# Side-chain preferences of a nanobody against a nitroreductase family protein

A helical surface that mixes nonpolar side chains with charged ones poses a double problem: a binder must cover the greasy patches without stranding a charge away from water. The site examined here belongs to a nitroreductase family protein from Muribaculaceae, and the binder is a nanobody with three recognition loops, CDR1 to CDR3.

Target sequence: MSLGSKKRRPFTELFYDRDFEHPLSPKNRFGLALEMMRLAPSSTNSQPWRAVVADDTVHFYYKPLSKSSVLDCGIGICHFHETEKYQSHNGKFFKATCPPVSHESWKYLYSYKSNS

Starting nanobody: QVQLVESGGGPVEAGGSLRLSCAASGRTSSIDIMAWFRQAPGKEREFLSVLVWETGVSSIADSVKGRFTMSRDPAKITVYLQMNGLKPEDTAVYYCAAGAPKSISPSSFGDGLDDWGQGTQVTVSS

Predicted starting complex, target first:
Amino acid sequence: MSLGSKKRRPFTELFYDRDFEHPLSPKNRFGLALEMMRLAPSSTNSQPWRAVVADDTVHFYYKPLSKSSVLDCGIGICHFHETEKYQSHNGKFFKATCPPVSHESWKYLYSYKSNS
Amino acid sequence: QVQLVESGGGPVEAGGSLRLSCAASGRTSSIDIMAWFRQAPGKEREFLSVLVWETGVSSIADSVKGRFTMSRDPAKITVYLQMNGLKPEDTAVYYCAAGAPKSISPSSFGDGLDDWGQGTQVTVSS
């Protein structure tokens, strides 16, 4: 039996509203795309992706658990992006010059701004 | 494995409504997503909708948006496809599927889903 060996972190442990103090509701406009990110594969099921949503923008972070964490987060972002495209959302990625929201250990990677 | 049983199909006149059900049993704790597909005669299988089991978050394909909605009943471990404003081009066998999303794209979800129902026929007459 594979009980417990493939456990997924809850949506509210990974994704936040405006800052890292407030968990995001899955009903948010990015909810499905973030769910597909949450369910993406990662090395050793490490699930290193984190995000903060502010209005029409998503700021992506990764938890630096190993040298593969940034690649795993990139894979998760691909799942997010394909889901946005599936929904006909025309967003653009960009990288802010400094982290939009600071975190002591989670590293800022990219942002995504939706036009929809 | 998870067993999926679709129901609620049948003949309906154009403009009418149907509600399809898909009840899951077996190792249901392994379900991450459930999805609806359809296949019309001579056509490739078409993705219609997906629902994330844990949160109930769902999405509907653009081709049927505004007419079809997906929902769940957690107590019955069942998903529904509510189909309104049916057209003759909606005539197809409708399939329920469940599993983990192994594909990057929602339009390719079927490639990675492990469990499928036998399908239920929907026939929309003019």
């Amino acid at each position: 039996m594979s009980l417990g060996s493939k456990k997924r972190r809850p949506f509210t442990e990974l994704f936040y509203d405006r800052d890292f103090e407030h968990p995001l509701s899955p009903k948010n406009r990015f909810g499905l795309a973030l769910e597909m990110m949450r369910l993406a594969p990662s090395s050793t099921n490490s699930q290193p992706w984190r995000a903060v949503v502010a209005d029409d923008t998503v700021h992506f972070y990764y938890k630096p658990l190993s040298k593969s964490s940034v690649l795993d987060c990139g894979i998760g972002i691909c799942h997010f992006h394909e889901t946005e495209k599936y929904q006909s959302h025309n967003g653009k990625f960009f990288k802010a010059t400094c982290p939009p929201v600071s975190h002591e250990s989670w590293k800022y990677l990219y942002s995504y701004k939706s036009n929809s | 494995q998870v067993q999926l049983v679709e129901s609620g199909g049948g003949p309906v006149e154009a403009g009418g409504s149907l509600r399809l059900s898909c009840a899951a049993s077996g190792r249901t704790s392994s379900i991450d997503i459930m999805a609806w597909f359809r296949q019309a005669p001579g056509k490739e299988r078409e993705f219609l909708s997906v629902l994330v089991w844990e949160t109930g978050v769902s999405s509907i394909a653009d081709s049927v948006k505004g007419r079809f909605t997906m929902s769940r009943d957690p107590a019955k471990i069942t998903v529904y496809l509510q189909m309104n404003g049916l057209k003759p081009e909606d005539t197809a066998v409708y399939y329920c599927a469940a599993g983990a999303p192994k594909s990057i794209s929602p339009s390719s979800f079927g490639d990675g889903l492990d469990d499928w129902g036998q399908g239920t026929q929907v026939t929309v007459s003019s």

Numbering runs sequentially along each chain and follows no antibody scheme. All structures and effects on binding are computed predictions, not measurements. Each mutant makes two swaps in the running best, initially the starting nanobody, and is compared with it.

## CDR2 and the surface around target Glu35

The first mutant changes threonine 55 to proline and proline 106 to leucine. Thr55 hydrogen-bonds to target Glu35 and touches Pro26, while Pro106 rests against target Thr83 and Tyr86. In a word, the prediction is worse, and by a wide margin. No reliable binding geometry emerges. Proline lacks the hydroxyl that suits a carboxylate, and either swap could reshape its loop.

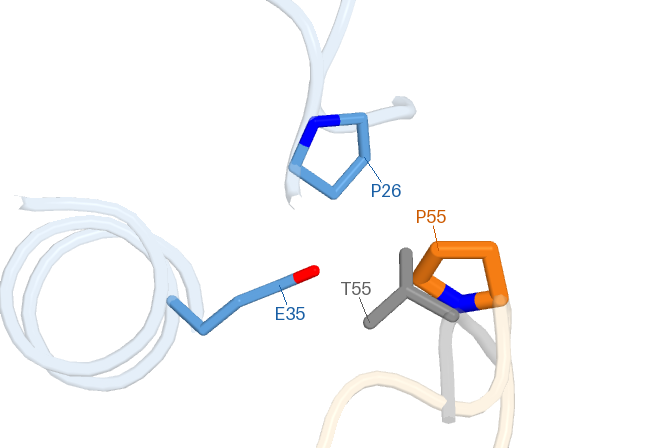
Threonine 55 to proline beside target Pro26 and Glu35, with the old side chain gray, the new one orange and target residues blue. Here and below, any dashes link polar atoms that lie close in one sampled model; the discussion ignores those that don't recur across predictions.

Next come isoleucine 33 to asparagine, where the old residue grazes target Met36 and Leu39, and threonine 55 to glutamine, again opposite Glu35. Per the model, the pair probably impairs recognition severely. The complex is too uncertain to yield contacts. Glutamine can donate a hydrogen bond but may be too long here, and asparagine puts a polar group beside nonpolar surface.

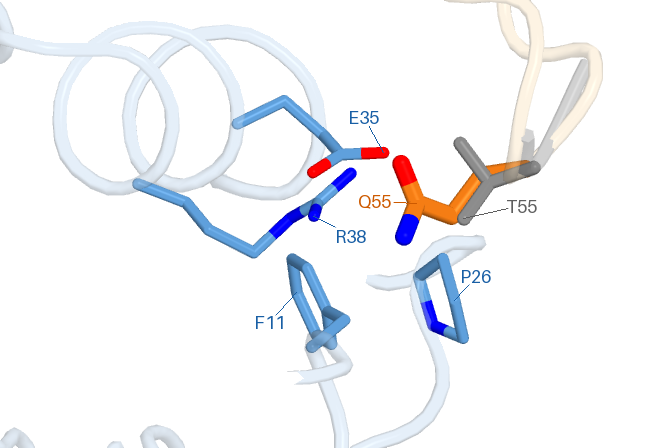
Threonine 55 to glutamine, overlaid near target Pro26, Glu35 and Arg38.

Threonine 55 to valine is paired with isoleucine 104 to leucine, a CDR3 position lying against target His79 and Glu82. This mutant should bind far less avidly than the running best. Its placement is again unresolved. Valine keeps threonine's shape without its hydroxyl, which suggests that the bond to Glu35 matters, although leucine's different branching may contribute.

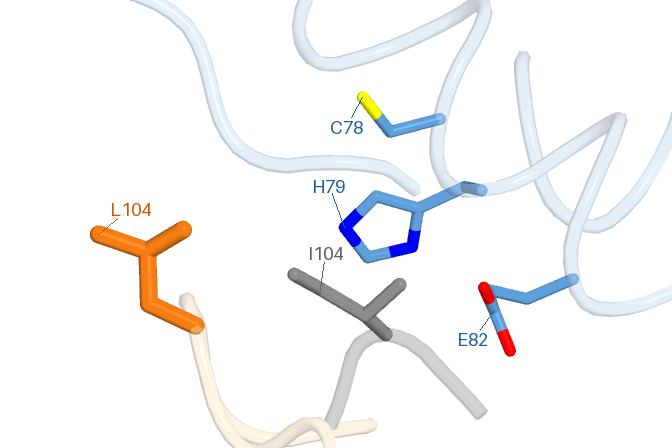
Isoleucine 104 to leucine, overlaid near target Cys78, His79 and Glu82.

Aspartate 32 to glutamate and glutamate 54 to aspartate both preserve charge. Asp32 touches target Leu39, and Glu54 forms a salt bridge with target Arg38. The computed binding call is essentially no change, so neither swap is kept. Glu32 retains Leu39 and pairs with target Arg8; Asp54 retains the Arg38 bridge but sits near the like charge of Glu35. Attraction and repulsion may roughly cancel.

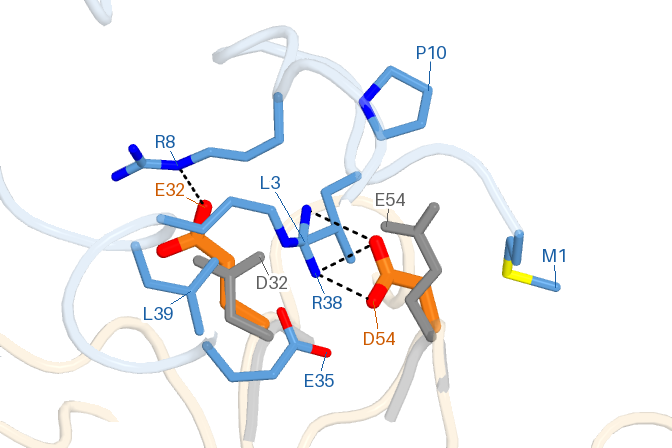
Aspartate 32 to glutamate and glutamate 54 to aspartate, with target Arg8, Glu35, Arg38 and Leu39.

Aspartate 32 to glutamate returns alongside valine 52 to aspartate, whose original side chain lies against target Glu35. The model suggests these swaps may render the binder far less potent at binding. It finds no dependable arrangement. Since Glu32 was tolerated in the previous pair, suspicion falls on Asp52, which would press one carboxylate against another.

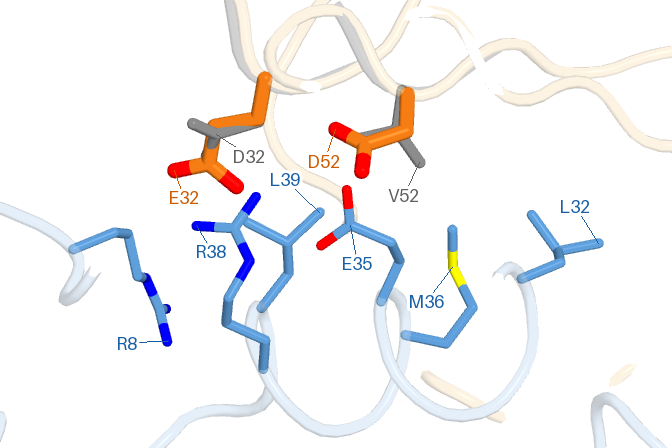
Valine 52 to aspartate and aspartate 32 to glutamate, overlaid near target Glu35, Arg38 and Leu39.

## CDR3 and the surface around target His79

Serine 105 to lysine and glycine 110 to valine alter the margins of the interface: Ser105 only brushes target Glu82, and Gly110 has no persistent partner. Assessed computationally, this mutant binds more strongly and becomes the running best, carrying both swaps forward. Neither new side chain makes a steady contact, but the binder shifts. The Ser103 backbone now hydrogen-bonds to target His79, Ile104 leaves His79 and Glu82 for Ile75, and Pro106 reaches Cys78. The benefit is probably indirect, perhaps through loop conformation.

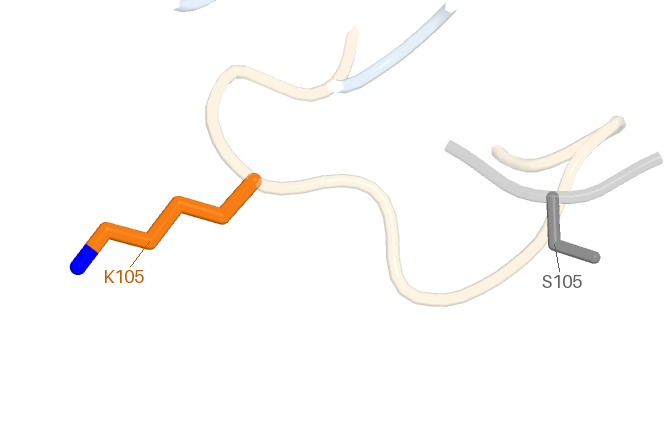
Serine 105 to lysine in superposed binders, with no target residue near enough to draw.

Glutamate 54 to histidine replaces the partner of target Arg38, while phenylalanine 109 to valine replaces a ring touching target Leu32, Met36, Thr83 and Tyr86. The predicted verdict, briefly, is much worse. The binder cannot be placed with confidence. Losing the negative charge and vacating a largely nonpolar patch are both plausible causes.

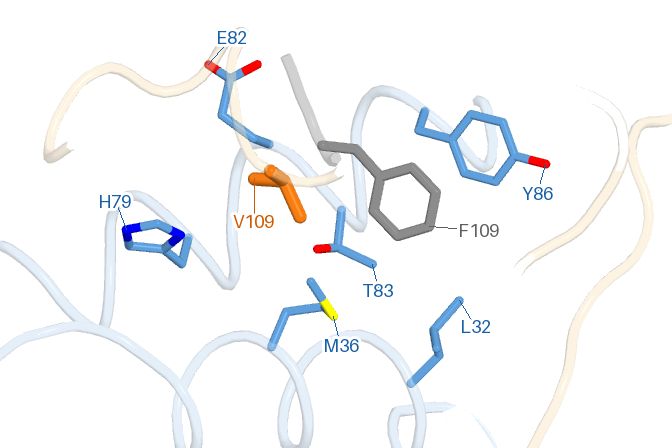
Phenylalanine 109 to valine, overlaid near target Leu32, Met36, Thr83 and Tyr86.

The following mutant combines valine 57 to alanine with serine 103 to tyrosine. Val57 covers target Pro26 and Leu32, and Ser103 bonds to His79 through its backbone. According to the model, recognition is probably greatly impaired. No trustworthy complex results; alanine may cover too little, and tyrosine may crowd the loop.

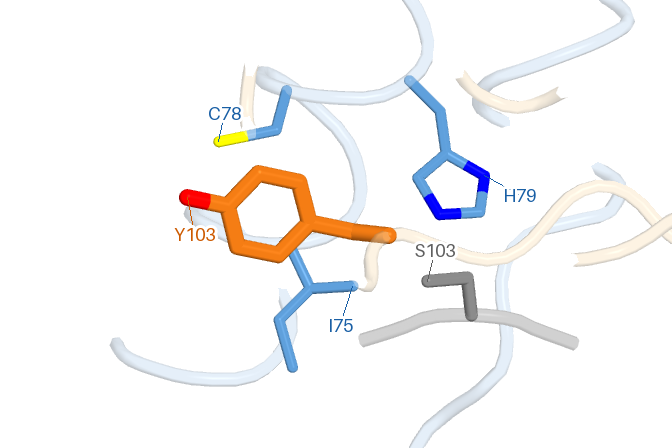
Serine 103 to tyrosine beside target Ile75, Cys78 and His79.

Serine 103 to tyrosine is then joined by threonine 55 to valine, changing the partners of target His79 and Glu35 together. The mutant should bind much less avidly than the running best. Val55 scarcely reaches Glu35, and Tyr103 lies against Cys78 and His79 without the backbone bond, while Ile104 loses Ile75. New contacts elsewhere apparently cannot replace the lost hydrogen bonds.

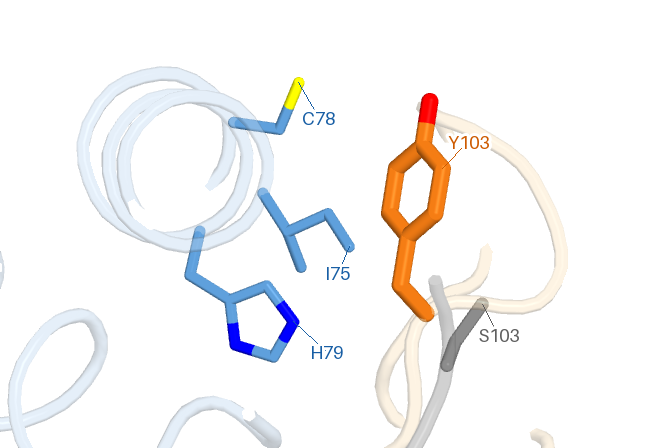
Serine 103 to tyrosine, shown with target Ile75, Cys78 and His79.

Aspartate 32 to methionine and proline 101 to tyrosine change residues that both touch target Leu39. The predicted call on binding is a loss. Both keep Leu39, and Tyr101 also reaches Met36 and hydrogen-bonds to His79. However, the backbone bond to His79 passes from Ser103 to Lys105, and Ile104 leaves Ile75, suggesting that the large ring displaces CDR3.

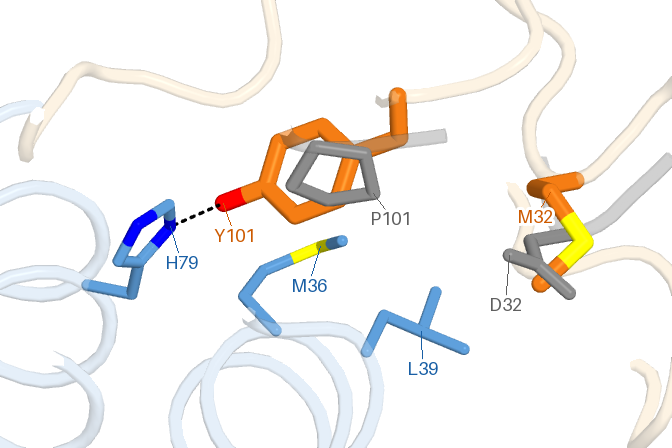
Proline 101 to tyrosine and aspartate 32 to methionine, with target Met36, Leu39 and His79.

Alanine 100 to serine affects a residue without a stable target contact, and serine 103 to glycine affects the backbone partner of target His79. These swaps may render the binder more potent in modelled binding, and both enter the running best. Gly103 keeps the His79 bond, Ser100 grazes target Ser5, and the binder's Asp32 gains hydrogen bonding to Ser5. Glycine may ease the turn, or serine may help settle the target's N-terminus; the pair cannot separate these explanations.

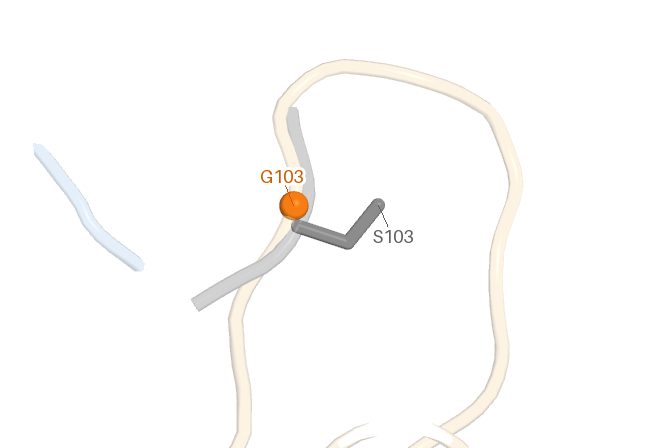
Serine 103 to glycine, with no target residue near enough to draw.

Isoleucine 104 to glutamine comes with phenylalanine 109 to leucine. Ile104 touches target Ile75, and Phe109 meets Met36, Thr83 and Tyr86. The mutant is predicted to bind less strongly than the running best. Both replacements keep these partners, but Asp32 loses its bond to target Ser5 and Val110 loses a contact it now makes with Tyr86. A polar amide and a smaller hydrophobe probably fit less snugly.

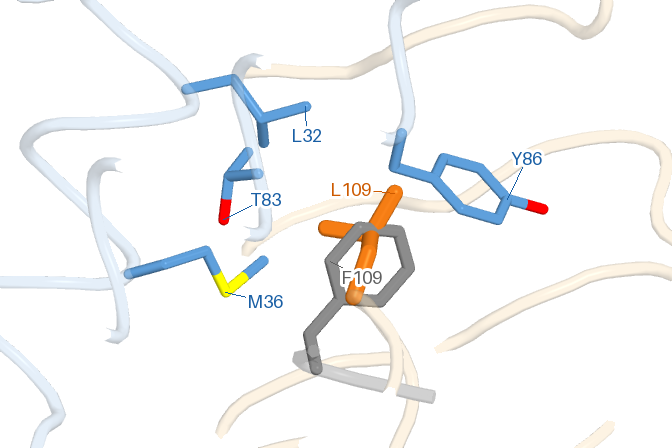
Phenylalanine 109 to leucine beside target Leu32, Met36, Thr83 and Tyr86.

## The flanks and the target's N-terminus

Valine 57 to methionine alters a contact with target Pro26, Leu32 and Glu35, and serine 108 to asparagine alters one with target Glu82. The one-word forecast is worse. Asn108 adds Tyr86, but Met57 loses Pro26 and neighbouring Thr55 no longer nestles against Glu35. Compact valine may suit this corner better than a long, flexible chain.

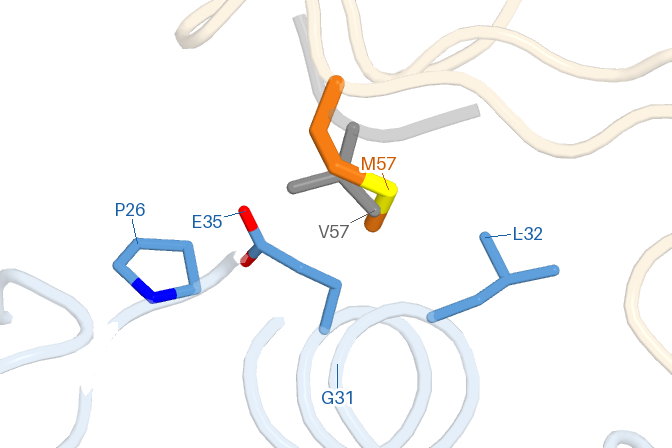
Valine 57 to methionine beside target Pro26, Gly31, Leu32 and Glu35.

Serine 30 to glycine changes a residue skimming target Gly4 and Ser5, while valine 110 to tryptophan enlarges the one against target Tyr86. In the model, this probably weakens recognition. Both positions keep their partners, but the binder's Ser59 loses a hydrogen bond to target Gln87. Tryptophan's bulk could be responsible, though the contacts give no clear explanation.

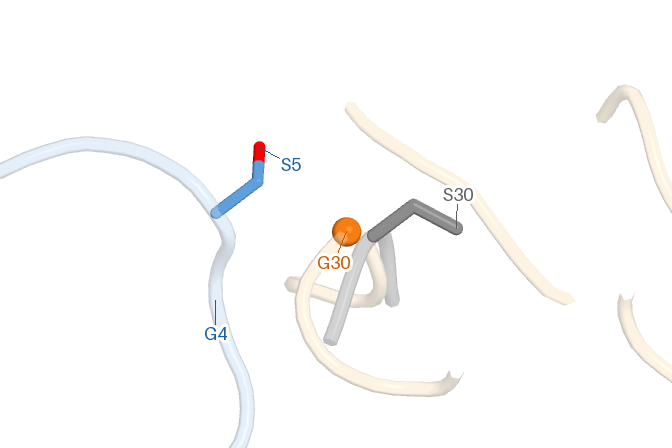
Serine 30 to glycine beside target Gly4 and Ser5.

Isoleucine 31 to proline is combined with valine 57 to tyrosine. Ile31 touches target Leu3 and bonds backbone to backbone with Gly4; Val57 covers Pro26, Leu32 and Glu35. The mutant is expected to bind less avidly. Pro31, which has no amide hydrogen, loses steady contact. Tyr57 bonds to the backbone of target Leu32, but Thr55 loses Glu35 and Asp32 loses its Ser5 bond. Both swaps plausibly disturb existing hydrogen bonds.

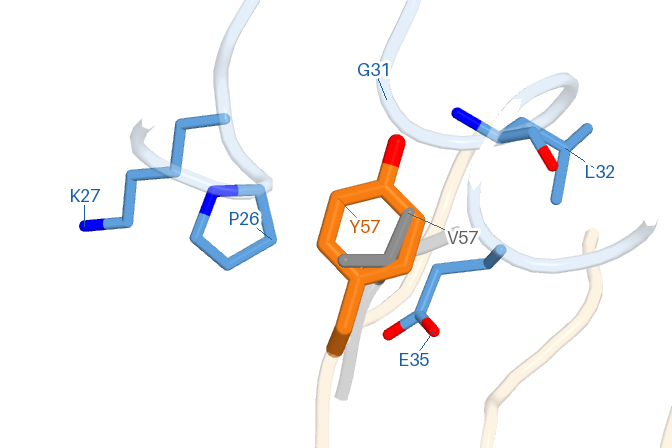
Valine 57 to tyrosine beside target Pro26, Leu32 and Glu35.

Aspartate 32 to arginine and glutamate 54 to tyrosine replace the acidic partners of target Ser5 and Arg38. The computed call is a large loss. Arg32 bonds to the backbone of target Lys6 but approaches the positive Arg8, and Tyr54 hardly reaches Arg38. This basic stretch of the target appears to prefer acidic partners.

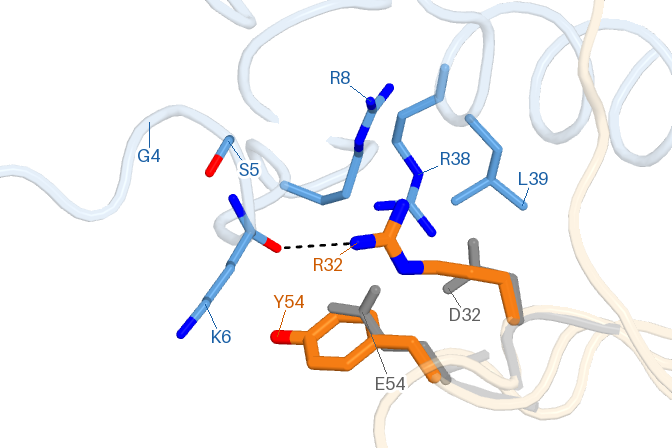
Aspartate 32 to arginine and glutamate 54 to tyrosine, with target Ser5, Lys6, Arg8 and Arg38.

Aspartate 32 to arginine is also paired with phenylalanine 109 to tyrosine, which adds a hydroxyl to the ring against target Met36, Thr83 and Tyr86. By prediction, this may leave the binder less potent at binding. Tyr109 keeps those partners, Val110 loses Tyr86, and Arg32 again approaches target Arg8. The milder decline than in the previous mutant suggests that giving up Glu54 costs more than adding this hydroxyl.

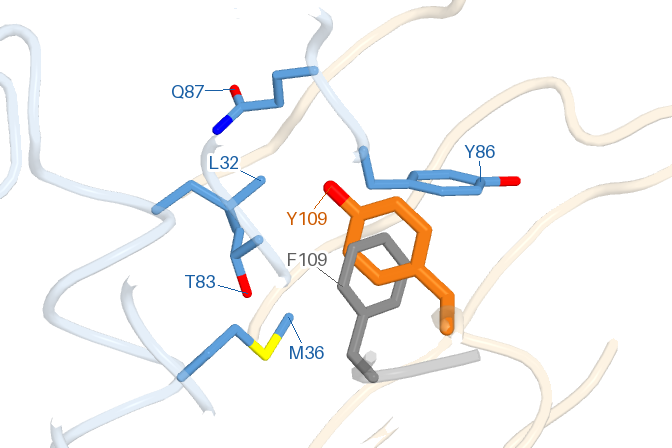
Phenylalanine 109 to tyrosine beside target Met36, Thr83, Tyr86 and Gln87.

Serine 59 to arginine replaces the hydrogen-bond partner of target Gln87, and proline 101 to valine replaces a contact with target Leu39. As modelled, the mutant binds far less strongly than the running best. No credible geometry is available to explain this; arginine may be too large, and valine may loosen CDR3.

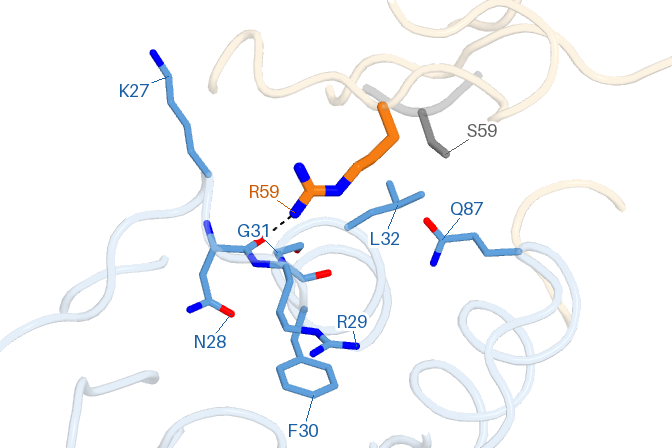
Serine 59 to arginine near target Arg29, Leu32 and Gln87.

## What the target asks of a binder

The best design overall carries alanine 100 to serine, serine 103 to glycine, serine 105 to lysine and glycine 110 to valine. Its modelled interface is confident, and its predicted binding is far better than the starting nanobody's.

Final nanobody: QVQLVESGGGPVEAGGSLRLSCAASGRTSSIDIMAWFRQAPGKEREFLSVLVWETGVSSIADSVKGRFTMSRDPAKITVYLQMNGLKPEDTAVYYCAAGSPKGIKPSSFVDGLDDWGQGTQVTVSS

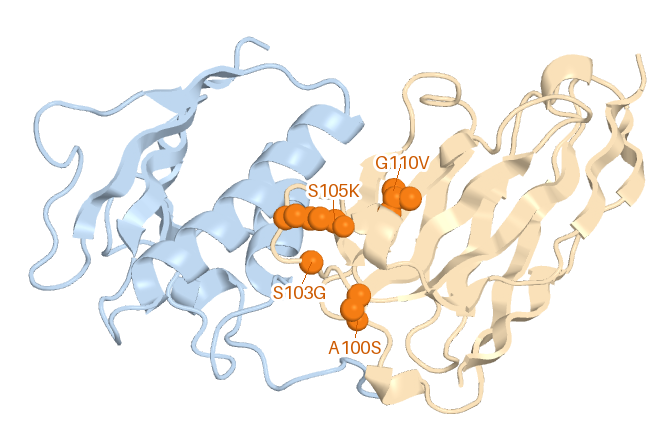
The final complex, with the target pale blue, the binder pale orange and side chains that differ from the start as orange spheres.

Because swaps came in pairs, preferences at single positions remain inferences. In CDR2, the predictions favor a short hydroxyl at 55 for target Glu35, an acid at 54 for Arg38, compact nonpolar residues at 52 and 57, and serine at 59 for Gln87. In CDR1, they favor isoleucine at 31, with its backbone bonded to target Gly4, and an acid at 32 near Ser5 and Arg8.

In CDR3, they favor phenylalanine at 109 against target Met36, Thr83 and Tyr86, isoleucine at 104 against Ile75, proline at 101 against Leu39, and a small residue at 103 whose backbone reaches His79. Ser100, Lys105 and Val110 belong to the favored loop, though their separate contributions are unknown. The predictions discourage an acid pressed against target Glu35, a positive charge near Arg8, and bulky swaps that add contacts at the expense of established hydrogen bonds.